Student: The target is a Sel1 repeat family protein from Actinomycetes. Its site combines strands with neighboring helices and loops, and the binder is a 65-residue minibinder.

Target sequence: MFSLPEILAKLADPDREAPGDPELRELFERDQDDRRDGVLRDGGGGRDLARRARCMEKFAAGEVRSPGDYYHLAMVMQHGGLAEHYHLAFELSRRAADAGCRPARRSAAAALDRWLLHMGLPQRYGTQYVDTGGHWSLYRVDPVTTDAERAVWDVPPLAEALARAEEMNRADGPR

Starting binder: DEEEAREALERLQEALRRVNSAKDPEERRARGTEFKQLLPAARRYYPDLYAAFDDDGRIQIIREI

Predicted starting complex, target first:
């Protein structure tokens, strides 16, 4: 059984011609259902673990092949909550996006930003906002990243991200 | 609506402050349970909202574009 770092070292590119794996799609859909339903963690903590374990079995069996498979795996794995899960999610989403999976573009940027945030480092693209004492701010962003780089990954320009923080803080109806 | 959304978020933020100010592990666990119970109400209005730990082990709430 490969560790997550070993999996990262062995990761290949998707096969654009491979059909999507229906089980990976199903795992993704159930994962997304749990997120949409909020923190319905009533007995649900084991579901995330079971989905990640099944995904890793399919990876080890060579069943993660299409760009969509990479994207679905990335989305399930990121809910492990460890730095290495976010790292793996980034590398999978990046490859899926490069191979034509459009939803994976924003997901790759967000996964990288989550990974960096988890490690206490500046985020690369500017997708994550943090609450400090009831005040929202864009979590610090690496100043070398350009808006052209953001556009590659369907991330809005930095000025737009900063304006969103101002909107999140606008007090036009306190109780 | 908008007022309900603000109230849900404010309750969550207050619960978070209480978790992060807990002085012993049992108090922190109890307050953490309260925080977790408020998260679904906030996520109803802010589906992009999630909780994460910072490097010091404190909970922070994050929103994603």
């Amino acid at each position: 059984m490969f560790s997550l770092p070993e999996i990262l070292a062995k990761l290949a590119d998707p096969d654009r011609e491979a059909p999507g794996d229906p089980e990976l799609r199903e795992l993704f859909e159930r994962d997304q259902d749990d997120r949409r339903d909020g923190v319905l963690r009533d007995g649900g903590g084991g579901r995330d673990l079971a989905r990640r374990a099944r995904c890793m079995e399919k990876f080890a069996a060579g069943e993660v092949r299409s760009p969509g498979d990479y994207y679905h795996l990335a989305m399930v794995m990121q809910h492990g909550g460890l730095a290495e899960h976010y790292h793996l999610a980034f590398e999978l989403s990046r490859r899926a996006a490069d191979a034509g999976c459009r939803p994976a573009r924003r997901s790759a940027a967000a996964a990288l930003d989550r990974w960096l945030l988890h490690m206490g480092l500046p985020q690369r693209y500017g997708t994550q906002y943090v609450d400090t004492g009831g005040h929202w701010s864009l979590y610090r962003v690496d100043p070398v990243t350009t808006d052209a780089e953001r556009a590659v990954w369907d991330v809005p320009p930095l000025a737009e991200a900063l304006a969103r923080a101002e909107e999140m803080n606008r007090a036009d109806g306190p109780r | 609506d908008e007022e309900e959304a603000r109230e849900a978020l404010e309750r969550l933020q207050e619960a978070l402050r209480r978790v992060n100010s807990a002085k012993d592990p049992e108090e922190r666990r109890a307050r953490g349970t309260e925080f977790k119970q408020l998260l679904p109400a906030a996520r109803r209005y802010y589906p992009d909202l999630y909780a994460a730990f910072d490097d010091d082990g404190r909970i922070q709430i994050i929103r994603e574009i």

How do they meet?

Tutor: Every structure and outcome here is a prediction, with no measured affinity behind it. In the binder's second strand, Ile61 and Arg63 form backbone hydrogen bonds with target Asp131 and Tyr129. Each round mutates the parent, the best binder so far.

Student: What happens with Gln13 to Glu, Asp48 to Gly and Tyr50 to Phe?

Tutor: The variant comes out far behind in the prediction, with no reliable placement. In the parent, Gln13 hydrogen-bonds to target Asp131 and Tyr50 to target Gln128, while Asp48 has no steady partner. Charge repulsion or the missing hydroxyl could contribute.

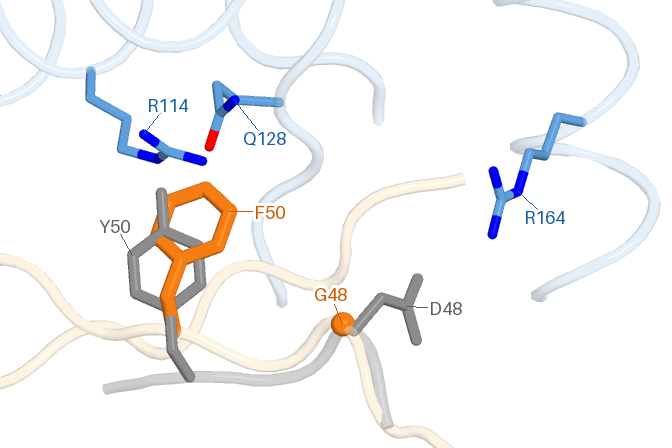
Tyr50 to Phe and Asp48 to Gly, with old side chains gray, new ones orange, and target Arg114, Gln128 and Arg164 blue. Each close-up shows one of several predicted models, with close polar atoms joined by dashes; the text goes by what most predictions agree on, which may be fewer bonds.

Student: And Tyr46 to Arg?

Tutor: The predicted effect is strongly negative, and the binder's position becomes uncertain. This loop tyrosine has no lasting target contact, so contacts don't explain the result.

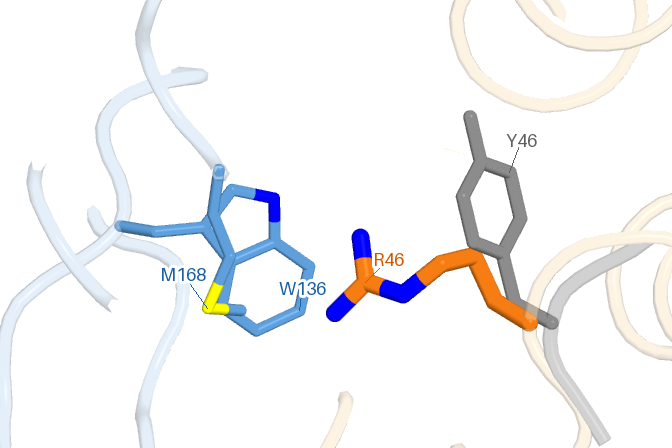
Tyr46 to Arg, with target Trp136 and Met168.

Student: What about Asp55 to Ile?

Tutor: It is predicted to destabilize the complex greatly, leaving no dependable arrangement. The aspartate only grazes target Gly120; perhaps a branched, nonpolar residue suits this binder loop poorly.

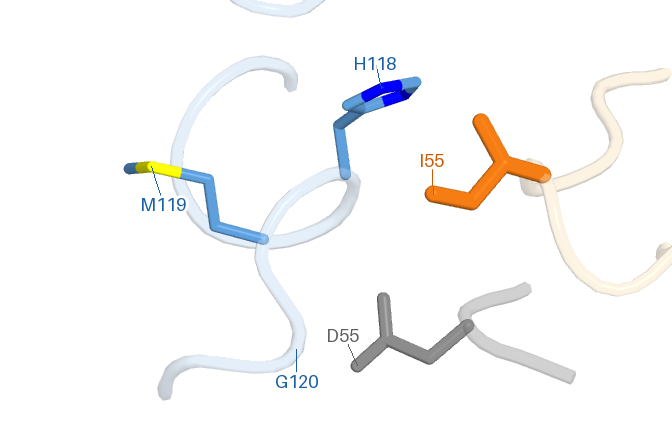
Asp55 to Ile, with target His118, Met119 and Gly120.

Student: How do Arg6 to Glu, Gln13 to Glu and Glu64 to Arg fare?

Tutor: They come out behind, without a trustworthy predicted pose. Binder Arg6 only brushes target Ala171, but Glu64 forms a salt bridge with target Arg114. The mutations could set like charges against both target Arg114 and Asp131.

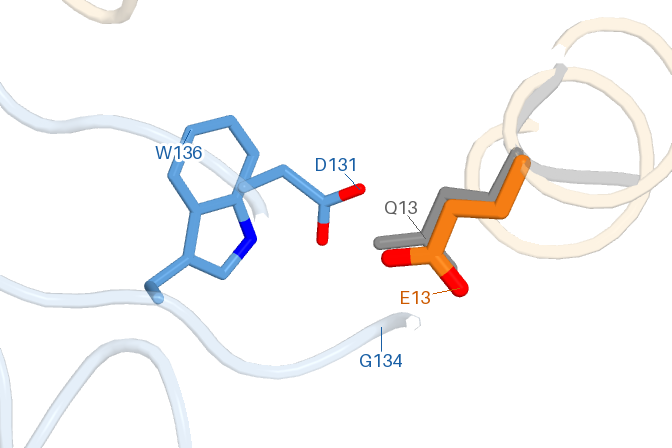
Gln13 to Glu, with target Asp131, Gly134 and Trp136.

Student: And Asp55 to Glu, Ile61 to Leu and Glu64 to Tyr?

Tutor: The predicted effect is about neutral, so the parent stays. Leu61 keeps the backbone bond to target Asp131 but loses packing there and on target Trp136. Tyr64 gives up the salt bridge and the hydrogen bond to target Gln128, yet it and binder Tyr50 now lie against target Arg114, which may compensate.

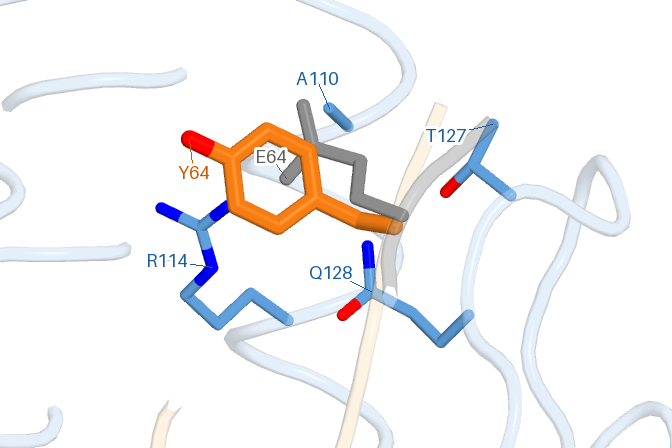
Glu64 to Tyr, with target Ala110, Arg114 and Gln128.

Student: What does Ile62 to Phe do?

Tutor: It comes out ahead in the prediction and becomes the parent. This second-strand position still touches target Leu117 and Val130 and exchanges Gln128 for Tyr139, while binder Tyr50 gains contact with target Arg114. The aromatic ring probably fills this nonpolar patch more fully.

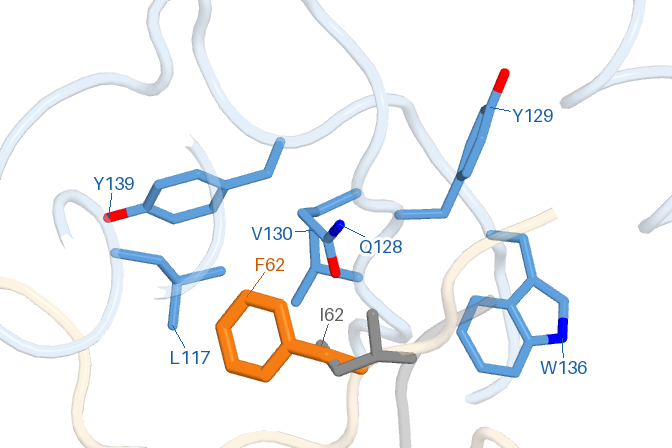
Ile62 to Phe, with target Leu117, Val130 and Tyr139.

Student: What about Tyr50 to Met, Gln60 to Ile and Arg63 to Val?

Tutor: The predicted effect is strongly negative, and the new contacts are uncertain. Methionine lacks the hydroxyl that likely links Tyr50 to target Gln128, and valine cannot reproduce Arg63's salt bridge with target Asp172. Gln60 rests on target Val130, so any of the three could matter.

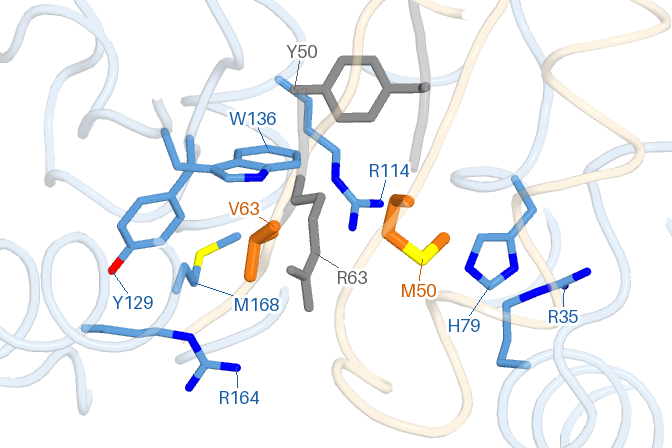
Arg63 to Val and Tyr50 to Met, with target Arg114, Tyr129, Trp136 and Met168.

Student: And Glu64 to Trp?

Tutor: That comes out behind in the prediction, with no clear docking position. In the parent, this glutamate near the binder's end hydrogen-bonds to target Gln128. Since tyrosine is tolerated here alongside other mutations, tryptophan's bulk may matter more than the lost charge.

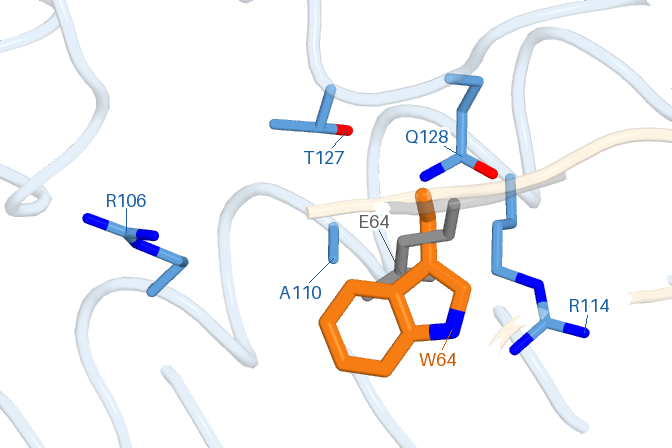
Glu64 to Trp, with target Ala110, Arg114 and Gln128.

Student: How does a round with Pro47 to Tyr, Tyr50 to Trp and Ile65 to Val go?

Tutor: It is predicted to destabilize the complex. Loop residue 47 switches from target Arg35 to Arg175, Trp50 adds contact with target Leu117, and Val65 loses target Met168. Binder Asp55 also loses a salt bridge to target Arg140. No single cause stands out.

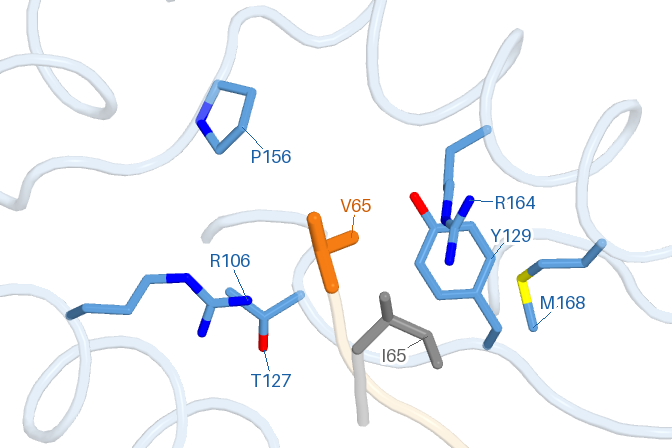
Ile65 to Val, with target Arg106, Tyr129, Arg164 and Met168.

Student: What about Phe62 to Trp?

Tutor: The prediction puts it far behind and cannot place it reliably. Phenylalanine sits against target Leu117, Val130 and Tyr139, where the larger double ring probably doesn't fit.

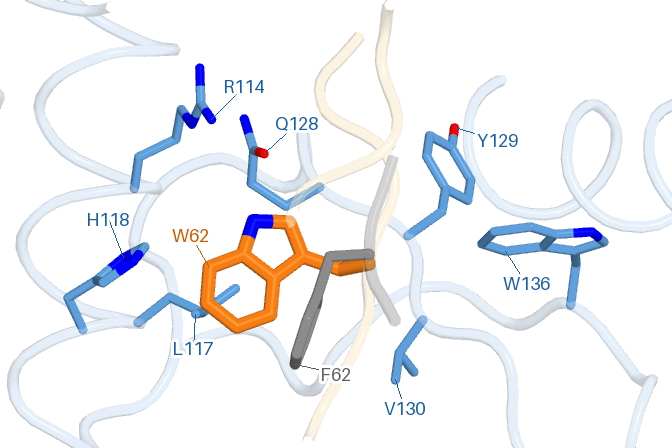
Phe62 to Trp, with target Leu117, Tyr129 and Val130.

Student: And Gln13 to Lys?

Tutor: It comes out about level in the prediction and isn't kept. From the first helix, lysine replaces a hydrogen bond to target Asp131 with a salt bridge and reaches target Gly134 and Trp136. However, binder Arg43 approaches target Arg35, a like charge, and polar links to target Arg106 and Arg140 disappear, possibly cancelling the gain.

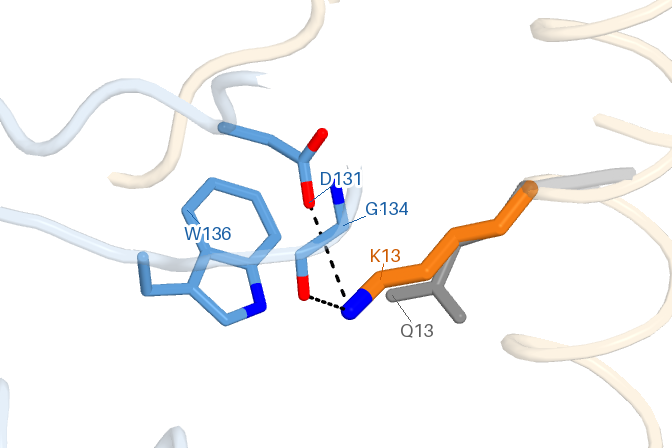
Gln13 to Lys, with target Asp131, Gly134 and Trp136.

Student: What comes of Arg44 to Lys, Ala52 to Ile and Ile65 to Val?

Tutor: They are predicted to stabilize the complex greatly, and all three enter the parent. In the first strand, Ile52 keeps alanine's contact with target His118 and adds Leu117. Val65 still touches target Tyr129, Arg164 and Met168, while its backbone hydrogen bond moves from target Arg106 to Arg164. Binder residue 44 hardly engages either way. Extra nonpolar burial by Ile52 is plausible, but no variant isolates it.

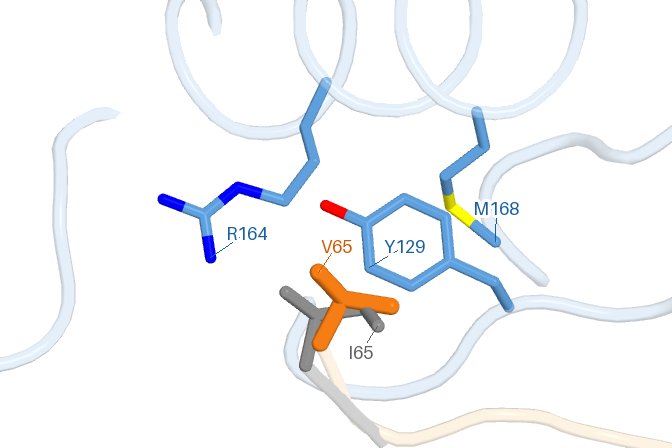
Ile65 to Val, with target Tyr129, Arg164 and Met168.

Student: How about Phe62 to Trp, Glu64 to Asp and Val65 to Pro?

Tutor: Their predicted effect is strongly negative, with no settled pose. Trp62 already fares poorly alone. The shorter aspartate may also fall short of target Arg114 and Gln128, and proline may constrain the binder's end.

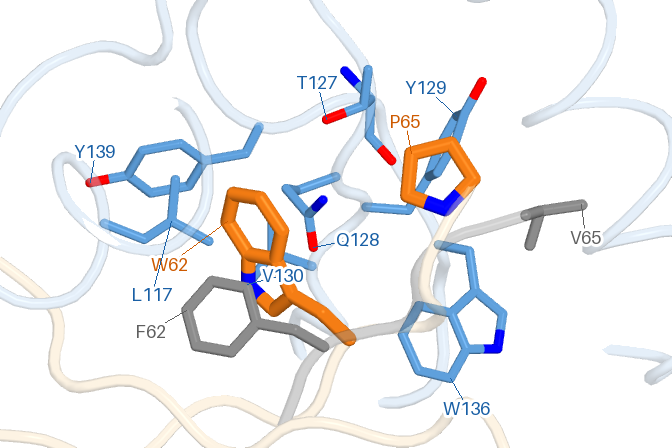
Phe62 to Trp and Val65 to Pro, with target Leu117, Tyr129, Val130 and Tyr139.

Student: And Arg63 to Ser?

Tutor: It falls far behind in the prediction, its placement unresolved. Arginine lies across target Trp136 and Met168 and pairs with Asp172. Serine could keep the backbone bond to target Tyr129, but probably cannot replace those side-chain interactions.

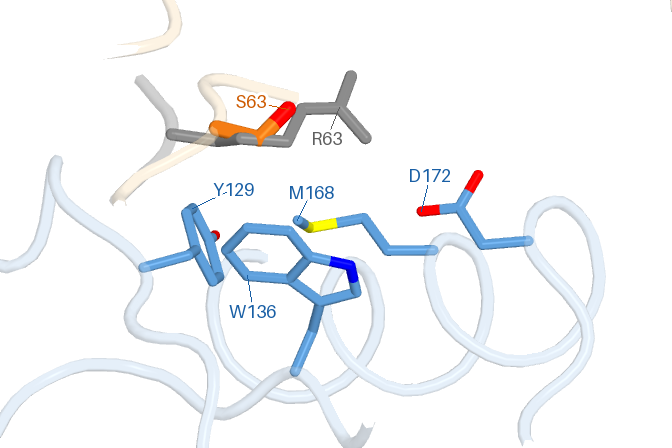
Arg63 to Ser, with target Tyr129, Trp136, Met168 and Asp172.

Student: What about Gln13 to Arg, Leu16 to Lys and Arg43 to Gln?

Tutor: The predicted effect is positive, making this the parent. Where Gln13 offers target Asp131 a hydrogen bond and Leu16 scarcely reaches it, Arg13 and Lys16 both form salt bridges. They also hydrogen-bond to the target backbone at Gly134 and Asp131, respectively. Binder residue 43 loses contact with target Leu40. Complementary charge likely helps, though the level result for Lys13 suggests that one positive charge there isn't automatically enough.

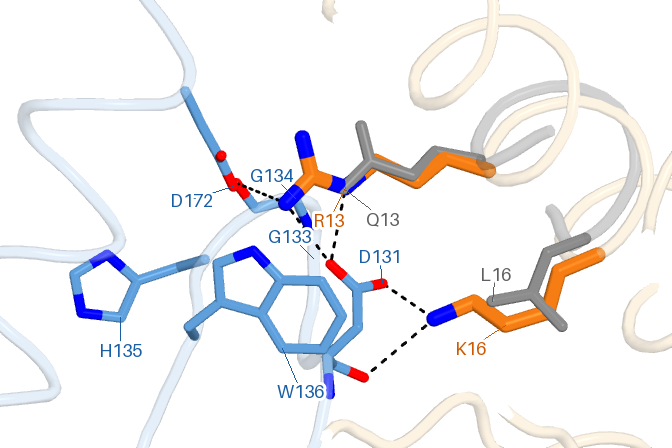
Gln13 to Arg and Leu16 to Lys, with target Asp131, Gly134 and Trp136.

Student: And Leu9 to Arg, Leu49 to Ile and Arg63 to Leu?

Tutor: Together they are predicted to destabilize the complex greatly. Binder residue 9 trades packing on target Trp136 for a salt bridge with Asp172, and Phe62 loses target Tyr129. Yet Ile49 gains target Trp136 and Leu63 keeps this parent's arginine contacts, so contacts don't readily explain so large a drop.

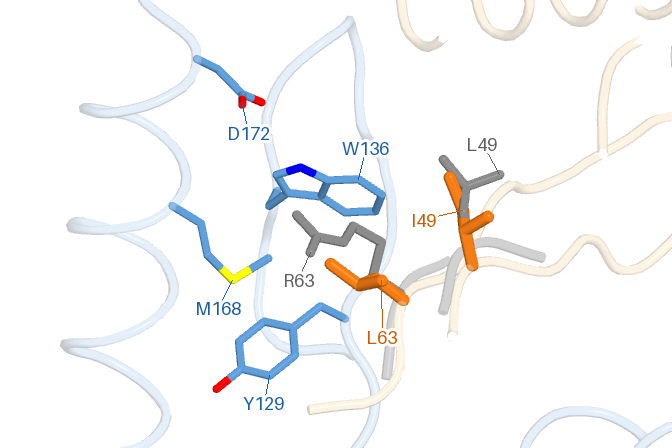
Arg63 to Leu and Leu49 to Ile, with target Tyr129, Trp136, Met168 and Asp172.

Student: Which design is best overall?

Tutor: The one carrying Gln13 to Arg, Leu16 to Lys, Arg43 to Gln, Arg44 to Lys, Ala52 to Ile, Ile62 to Phe and Ile65 to Val. It comes out far ahead of the start in the prediction, with a confidently modelled interface.

Final binder: DEEEAREALERLREAKRRVNSAKDPEERRARGTEFKQLLPAAQKYYPDLYAIFDDDGRIQIFREV

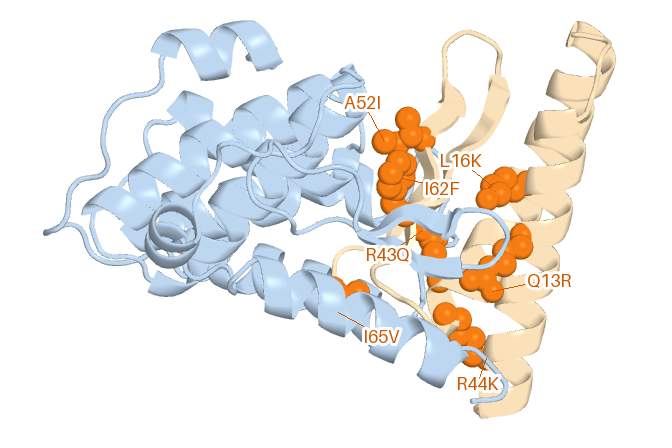
The whole final complex, with the target pale blue, the binder pale orange, and side chains that differ from the start as orange spheres.

Student: What does this target want from a binder?

Tutor: The predictions favor a strand paired through binder positions 61 and 63 with the backbone of target Asp131 and Tyr129. They favor phenylalanine at 62 for the patch around target Leu117 and Val130, and a long arginine at 63 across target Trp136 and Met168. Binder Tyr50 and Glu64 supply hydrogen bonds to target Gln128.

On evidence from combined mutations, they also favor positive side chains at binder positions 13 and 16 facing target Asp131, and nonpolar ones at 9, 52 and 65. They argue against tryptophan at binder position 62 or 64, serine at 63 and probably an acid at 13. They also disfavor arginine at 46 and isoleucine at 55, even though those binder loop positions hardly meet the target at the start.